# Design review: a nanobody against a Thermus YlxR domain-containing protein

The starting design is a nanobody (VHH) that the prediction cannot place with any confidence on its target, a YlxR domain-containing protein from Thermus. All structures and binding changes described here are computed predictions, not experimental observations.

Target sequence: MKHVPIRMCVACRRRRPKGELLRILVTEEGFVIDPSGKRPGRGAYVCPDSPECRSEKRLRRFAGAKARALAEALAAYLGGEDGQGKDLPAG

Starting nanobody: DVQLVESGGGLVQPGGSLRLSCAASGDLIVIVRAGWYRQAPGKQRELVATITGRGGTNYADSVKGRFTISRDNAKNTVYLQMNSLRPEDTAVYYCNAVIIDAGLRKGNYWGQGTLVTVSS

Predicted starting complex, target first:
């Protein structure tokens, strides 16, 4: 039998096999998405398959004042964010 | 720091094809959305194509059906495939991307441009 490491999603707090979760490195300057799961440093984990787990509301306990920025980054990384504001120049 | 660099421009005959690349480098987390723009001599820069985080695309009427914007998030690169090129497509092509960097700051970045010349 193969042991599978279990981690908890910081947003929904459900426990899942580590390989099912997206790893985020926590640095003093912010957060770095670590899809390989191999980068050194303090890691946190989030469900990549649930839009609720990348919302500002669900991330606030973990990320505090940075929850909105982290939610936006995760939504953009995972392809779930669309149409928020007009950030691109008209010309 | 984050930088965008365009490549793939050059001289091509009418009816030909080119593929432009816009590669983002530096301490970035993600390209949120991106667009290709072009500026012909003596003209204002115009929007050519856009792509969102979910892959939704929009095109200027003048390029619909001929140009395709795409992205490769693993490579932090945005592409513009240009087919059936015409002399009026001659311009310097720029990419702009909304990028979130490692410090969670969101900003717009421009590349330096790549020249596309369509001529007989």
């Amino acid at each position: 039998m193969k042991h599978v490491p279990i981690r908890m999603c910081v947003a929904c707090r459900r426990r899942r096999p580590k390989g099912e979760l997206l790893r985020i490195l926590v640095t003093e300057e912010g957060f770095v998405i670590d899809p390989s799961g191999k980068r050194p440093g303090r890691g946190a984990y989030v469900c990549p398959d649930s839009p609720e787990c990348r919302s500002e509301k669900r991330l606030r306990r973990f990320a505090g004042a940075k929850a909105r920025a982290l939610a936006e980054a995760l939504a953009a990384y995972l392809g779930g964010e669309d149409g928020q504001g007009k950030d691109l120049p008209a010309g | 720091d984050v930088q965008l660099v365009e490549s793939g421009g050059g001289l091509v005959q009418p009816g030909g094809s080119l593929r432009l690349s816009c590669a983002a480098s530096g301490d970035l987390i993600v390209i949120v959305r991106a667009g290709w723009y072009r500026q012909a001599p003596g003209k204002q820069r115009e929007l050519v194509a856009t792509i969102t985080g979910r892959g939704g695309t929009n095109y200027a009427d003048s390029v619909k059906g001929r140009f395709t914007i795409s992205r490769d998030n693993a490579k932090n690169t945005v592409y513009l495939q240009m087919n059936s090129l015409r002399p009026e497509d001659t311009a310097v092509y720029y990419c702009n991307a909304v990028i979130i960097d490692a410090g969670l700051r969101k900003g717009n970045y421009w590349g330096q441009g790549t020249l596309v010349t369509v001529s007989s």

Residues are numbered sequentially along each chain, not by an antibody scheme. Every edit is made in the binder, and each round starts from the running best.

## 1. L104Q/N108E

With L104Q/N108E, both in CDR3, the design ranks far better than the start and becomes the running best. It now has a defined pose. Binder Q104 hydrogen-bonds to the backbone of target F31 and rests against target helix residue A69, while binder E108 lies against P89 in the target's C-terminal tail. Contact with separate parts of the target may help settle the loop, but neither edit can be credited alone.

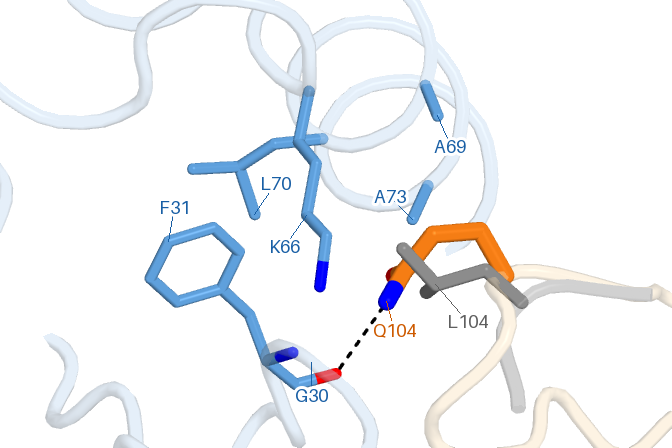
L104Q, with the old side chain in gray and the new one in orange, near target F31, A69 and L70 in blue. These views use one predicted model apiece and draw its polar contacts as dashes; a bond that most other predictions lack is treated as absent in the text.

## 2. V32N

The CDR1 edit V32N makes the modelled interaction much weaker and is discarded. Binder V32 only grazes target A76 and Y77, yet with asparagine there the nanobody has no reliable placement. A polar amide may be a poor match for this nonpolar stretch of helix, or the valine may help shape CDR1.

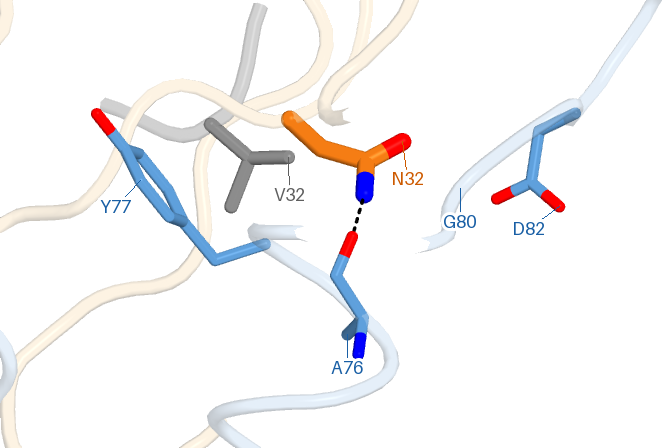
V32N in the binder, shown with target A76, Y77, G80 and D82.

## 3. N58K/D101N/Q104L

The N58K/D101N/Q104L variant is expected to be a stronger binder, and all three edits are carried forward. In CDR2, N58 has no lasting contact, whereas K58 forms a salt bridge with target D87. In CDR3, residue 101 brushes target F31 as either aspartate or asparagine. The restored L104 gives up glutamine's backbone hydrogen bond and nestles against target F31, A69 and L70, a hydrophobic patch that should suit leucine. The charge pair and the packing are both plausible gains, but their shares cannot be separated.

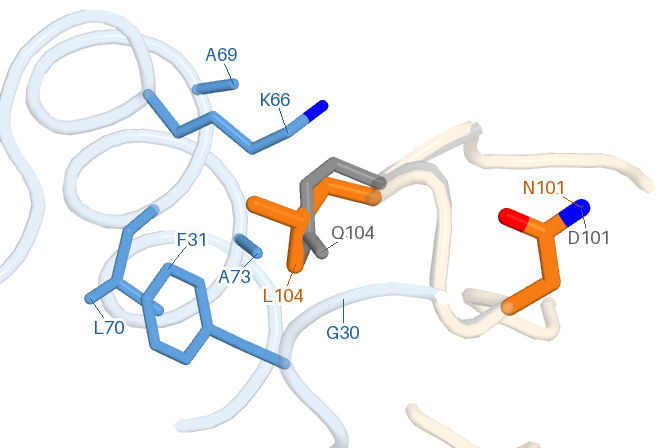
Q104L and D101N, with target F31, A69, L70 and A73.

## 4. R105L

R105L, in CDR3, ranks far worse, so arginine stays. R105 has no stable partner on the target, and leucine gains a contact with target A76. Elsewhere, however, binder D27 loses its backbone hydrogen bond to target R39, binder N73 leaves target S36, and binder A102 leaves target E29. The new contact seems to come at the price of shifting the nanobody.

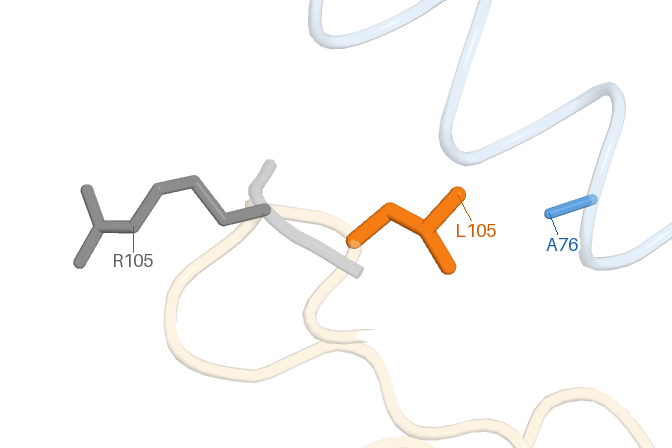
R105L beside target A76.

## 5. V30P/K58N/E108N

The modelled interaction gets much weaker with V30P/K58N/E108N, and the running best stands. In CDR1, proline keeps valine's contacts with target I33 and P35 but loses target Y77. N58 gives up the salt bridge to target D87, while N108 trades packing against target P89 for a hydrogen bond to the D87 backbone.

The wider interface rearranges too. Binder R33 gains bonds to target A76 and D87, and binder Y37 reaches target G91, but binder I29, V32 and A102 lose their respective contacts with target R39, A76 and E29. This round alone cannot assign the loss to one edit.

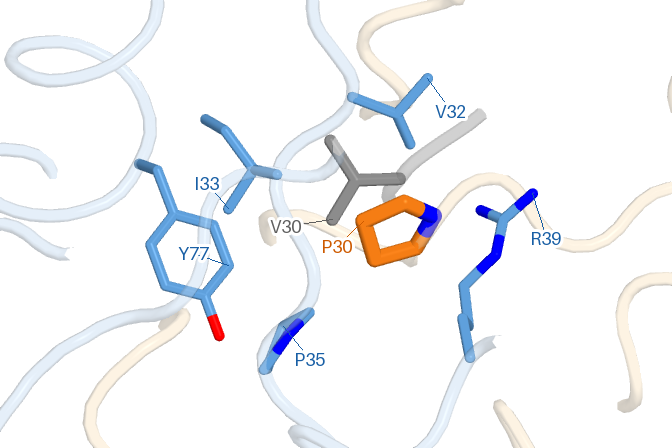
V30P, with target I33, P35, R39 and Y77.

## 6. D27N/R54K

D27N/R54K ranks far worse and is dropped. In the running best, CDR1 residue D27 makes a backbone hydrogen bond to target R39, and CDR2 residue R54 lies against target L78 and E81. Although both edits are conservative, the variant cannot be confidently positioned. Removing a negative charge near target R39 is one possible cause, but the lysine may also contribute.

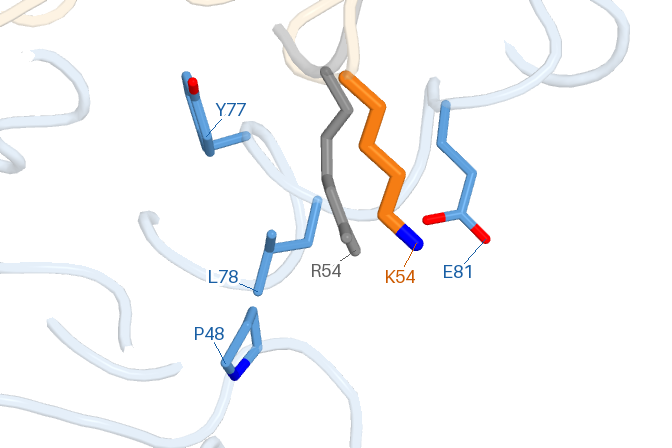
R54K, with the variant laid onto the earlier design's pose, near target P48, Y77, L78 and E81.

## 7. R54L

R54L leaves the ranking about the same and is not adopted. Leucine keeps arginine's contact with target L78 and loses the one with target E81. This suggests that nonpolar contact with L78 is enough here, and that the positive charge adds little.

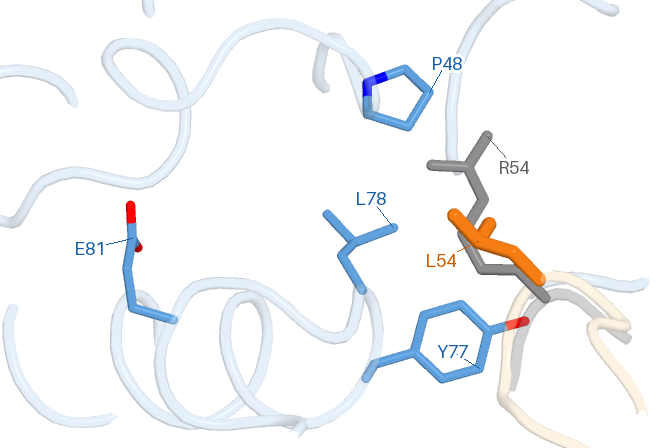
R54L, with target P48, Y77, L78 and E81.

## 8. R54I/L104Q

R54I/L104Q is expected to give a much weaker binder, and neither edit is kept. I54 still touches target L78 but not E81, much as leucine does. Q104 regains its hydrogen bond to the target F31 backbone and stays against A69, but no longer packs with F31 or L70. Binder L28 gains target T27, while the backbone hydrogen bonds from binder A102 to target F31 and binder D27 to target R39 disappear. Lost hydrophobic packing at 104 is a reasonable suspect, though the β-branched isoleucine may carry its own cost.

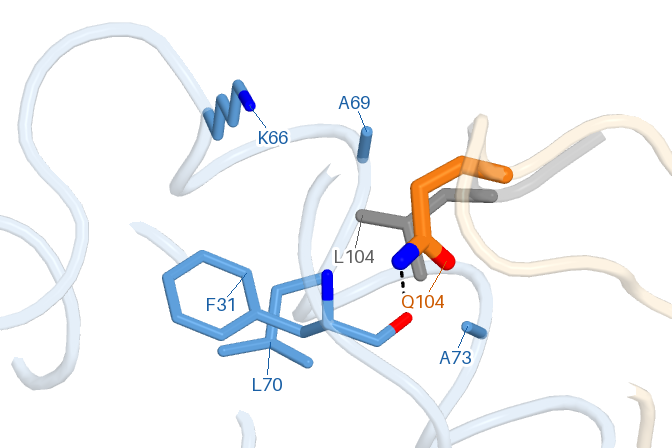
L104Q, with target F31, K66, A69, L70 and A73.

## 9. G35A/A102Y

With G35A/A102Y the design ranks worse, leaving the running best unchanged. At the end of CDR1, A35 loses glycine's faint contact with target L88. In CDR3, Y102 still lies against target E29 but lacks alanine's backbone-to-backbone hydrogen bond with target F31. A bulky ring may keep the loop from pairing with that strand, although the two edits are not tested apart.

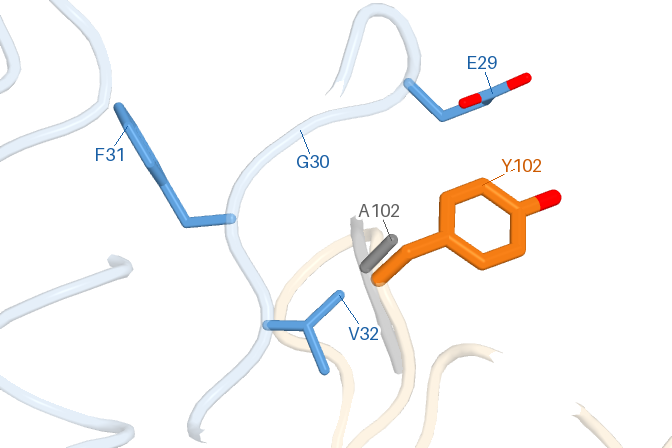
A102Y alongside target E29, G30, F31 and V32.

## 10. G35V

The modelled interaction is essentially unchanged by G35V, and glycine is retained. Like alanine, valine loses the light touch on target L88, so that contact appears dispensable. Tolerance of the larger valine also points toward A102Y as the likelier problem in round 9.

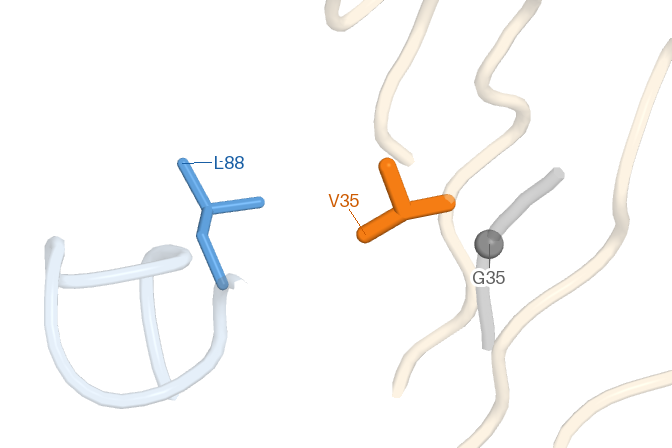
G35V, shown with target L88.

## 11. V30P

On its own, V30P ranks far worse and is rejected. Binder V30 sits among target I33, P35 and Y77, whereas the proline variant finds no dependable pose. Proline restricts the backbone and removes its amide hydrogen, which may distort CDR1 where it meets this hydrophobic patch. This edit could be enough to account for round 5.

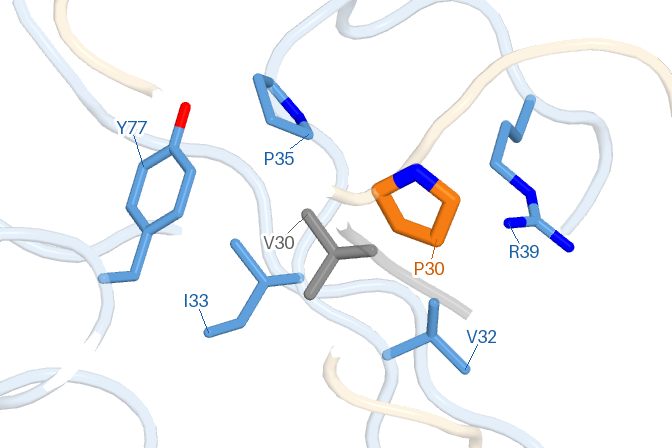
V30P, with target V32, I33, P35, R39 and Y77.

## 12. L28E

The CDR1 edit L28E is expected to make a weaker binder and is set aside. Leucine rests against target E29 and V32. Glutamate keeps target V32 and reaches target T27, but brings its negative charge close to target E29. Binder I29 also loses its backbone hydrogen bond to target R39, and binder A102 comes away from target E29. Charge repulsion is a likely contributor.

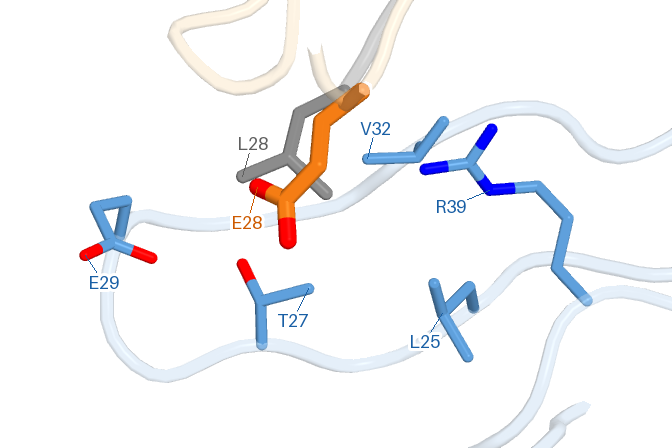
L28E, with target T27, E29, V32 and R39.

## 13. G53A/G103S

G53A/G103S greatly weakens the modelled interaction, so both glycines remain. In CDR2, G53 makes a backbone hydrogen bond to target Y77, which alanine replaces with packing against target A76 and Y77. In CDR3, residue 103 only skims target E29 in either form. The neighbouring binder residues R54 and A102 lose target L78 and E29, respectively. Either glycine may allow a close approach or a turn that a side chain hinders.

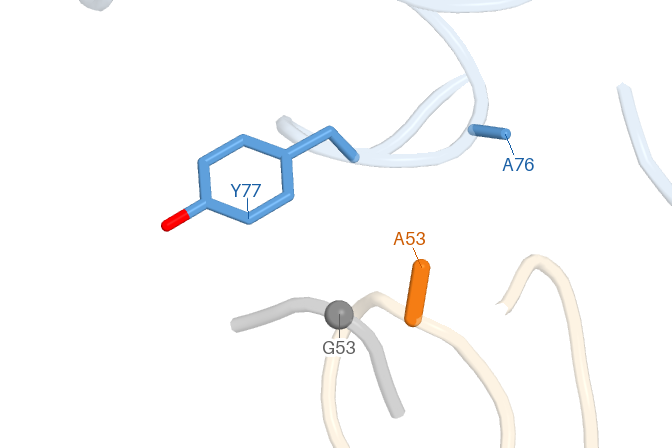
G53A next to target A76 and Y77.

## 14. E108N

Made alone, E108N ranks better and becomes the running best. Glutamate's packing against target P89 gives way to a hydrogen bond from asparagine to the backbone of target D87. Binder N96 now meets target P89, binder Y37 meets target G91, and binder R33 hydrogen-bonds to the backbone of target A76. A shorter, neutral side chain plausibly lets the target's tail, with its acidic D87, settle against the nanobody. In round 5, the accompanying edits apparently mask this benefit.

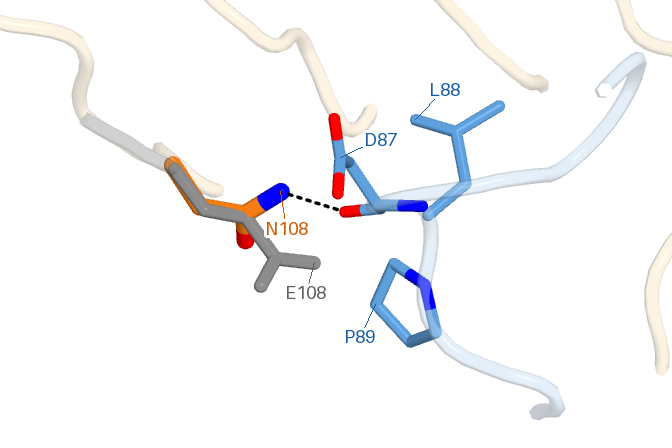
E108N, with target D87, L88 and P89.

## 15. L28G

A weaker binder is expected from L28G, and leucine stays. Glycine has only glancing contact with target V32 and R39 in place of leucine's packing against target E29 and V32. Binder A102 again loses target E29. Since no charge is introduced this time, the leucine side chain itself appears useful.

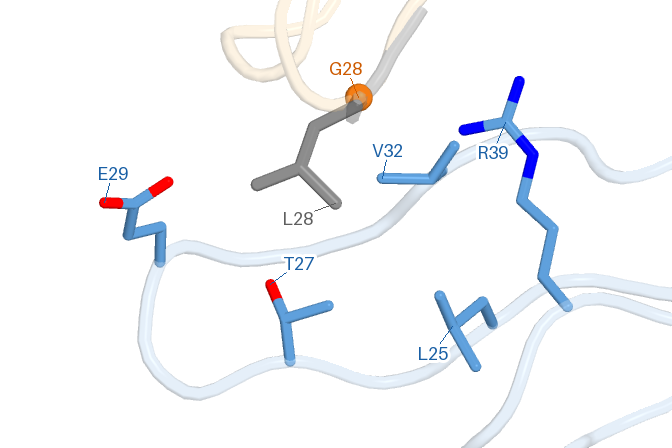
L28G, with target T27, E29, V32 and R39.

## 16. D27Q/L104Y

D27Q/L104Y ranks worse and is not carried forward. Q27 loses the backbone hydrogen bond to target R39, and neighbouring binder L28 slips off target E29. Y104 behaves like glutamine, bonding to the target F31 backbone and touching A69 without leucine's packing against F31 and L70. Either edit could explain the decline.

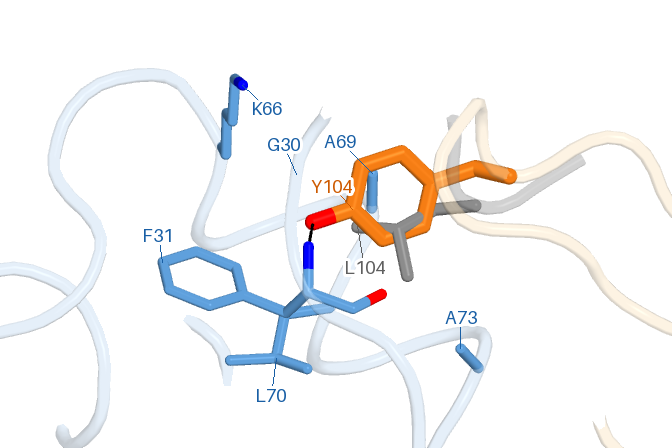
L104Y, with target F31, A69, L70 and A73.

## 17. R54L

Tried on the current running best, R54L again ranks about the same, and arginine is kept. Both side chains lie against target L78, and the variant adds a contact between binder R33 and target K86 without evident benefit. As in round 7, leucine seems able to stand in for arginine's aliphatic stem.

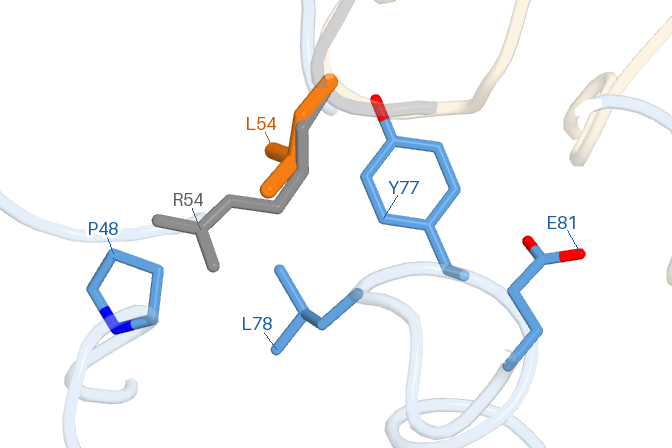
R54L near target P48, Y77, L78 and E81.

## 18. G56S

G56S, in CDR2, makes no appreciable difference to the modelled interaction and is not retained. Glycine lightly touches target Q84, and serine brushes both E81 and Q84. Binder R33 again picks up target K86. Position 56 appears to be peripheral, with room for a small polar group.

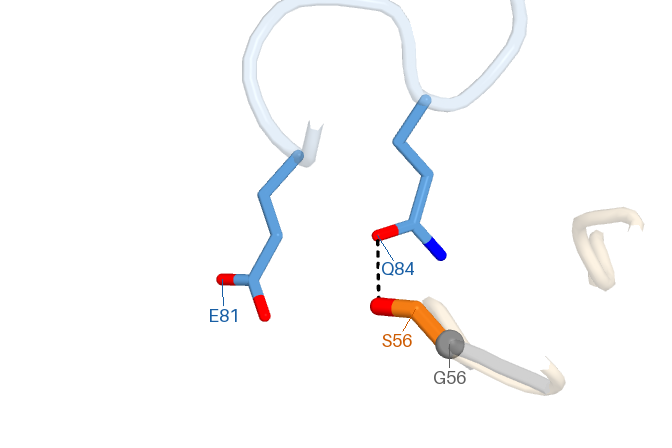
G56S, with target E81 and Q84.

## The final design

The overall best is the design from round 14: DVQLVESGGGLVQPGGSLRLSCAASGDLIVIVRAGWYRQAPGKQRELVATITGRGGTKYADSVKGRFTISRDNAKNTVYLQMNSLRPEDTAVYYCNAVIINAGLRKGNYWGQGTLVTVSS

It ranks far better than the start and has a confidently predicted interface. Because both round 1 edits are later reversed, it differs from the start only by N58K/D101N. The net gain therefore belongs to that pair, though neither is tested alone. The contacts do not explain it well: the salt bridge from K58 in round 3 is not among the final contacts, where binder K106 pairs with target D87, and N101 has no firm contact either.

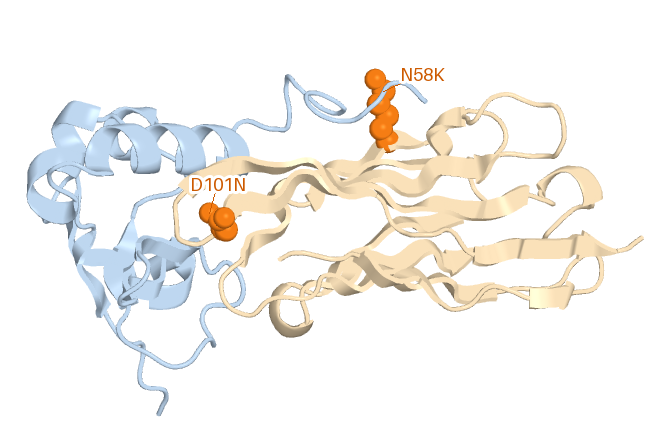
The whole final complex, with the target in pale blue, the binder in pale orange and the side chains that differ from the start as orange spheres.

## What this target wants from a binder

The predictions favor aliphatic side chains against the target's strands and helices: binder L28 against target E29 and V32, binder V30 among target I33, P35 and Y77, and binder V32 against target A76. Binder L104 suits target F31, A69 and L70, although that evidence comes only from combined edits, and glutamine there is part of the large gain in round 1. Backbone hydrogen bonds accompany this packing, from binder D27 and I29 to target R39, binder G53 to target Y77, and binder A102 to target F31. Keeping D27 and small residues at 53, 102 and 103 is the cautious choice.

Along the target's tail, the predictions favor neutral N108 over glutamate. Binder K106 supplies a positive partner for target D87, while binder R33, Y37, N96 and W110 help hold target L88, P89 and G91. Binder K58 and N101 are best kept together.

The edits to avoid are proline at 30, asparagine at 32, glutamate or glycine at 28, and leucine at 105, where the arginine seems to matter despite lacking a steady contact. G35V, R54L and G56S are tolerated, but none is predicted to strengthen binding.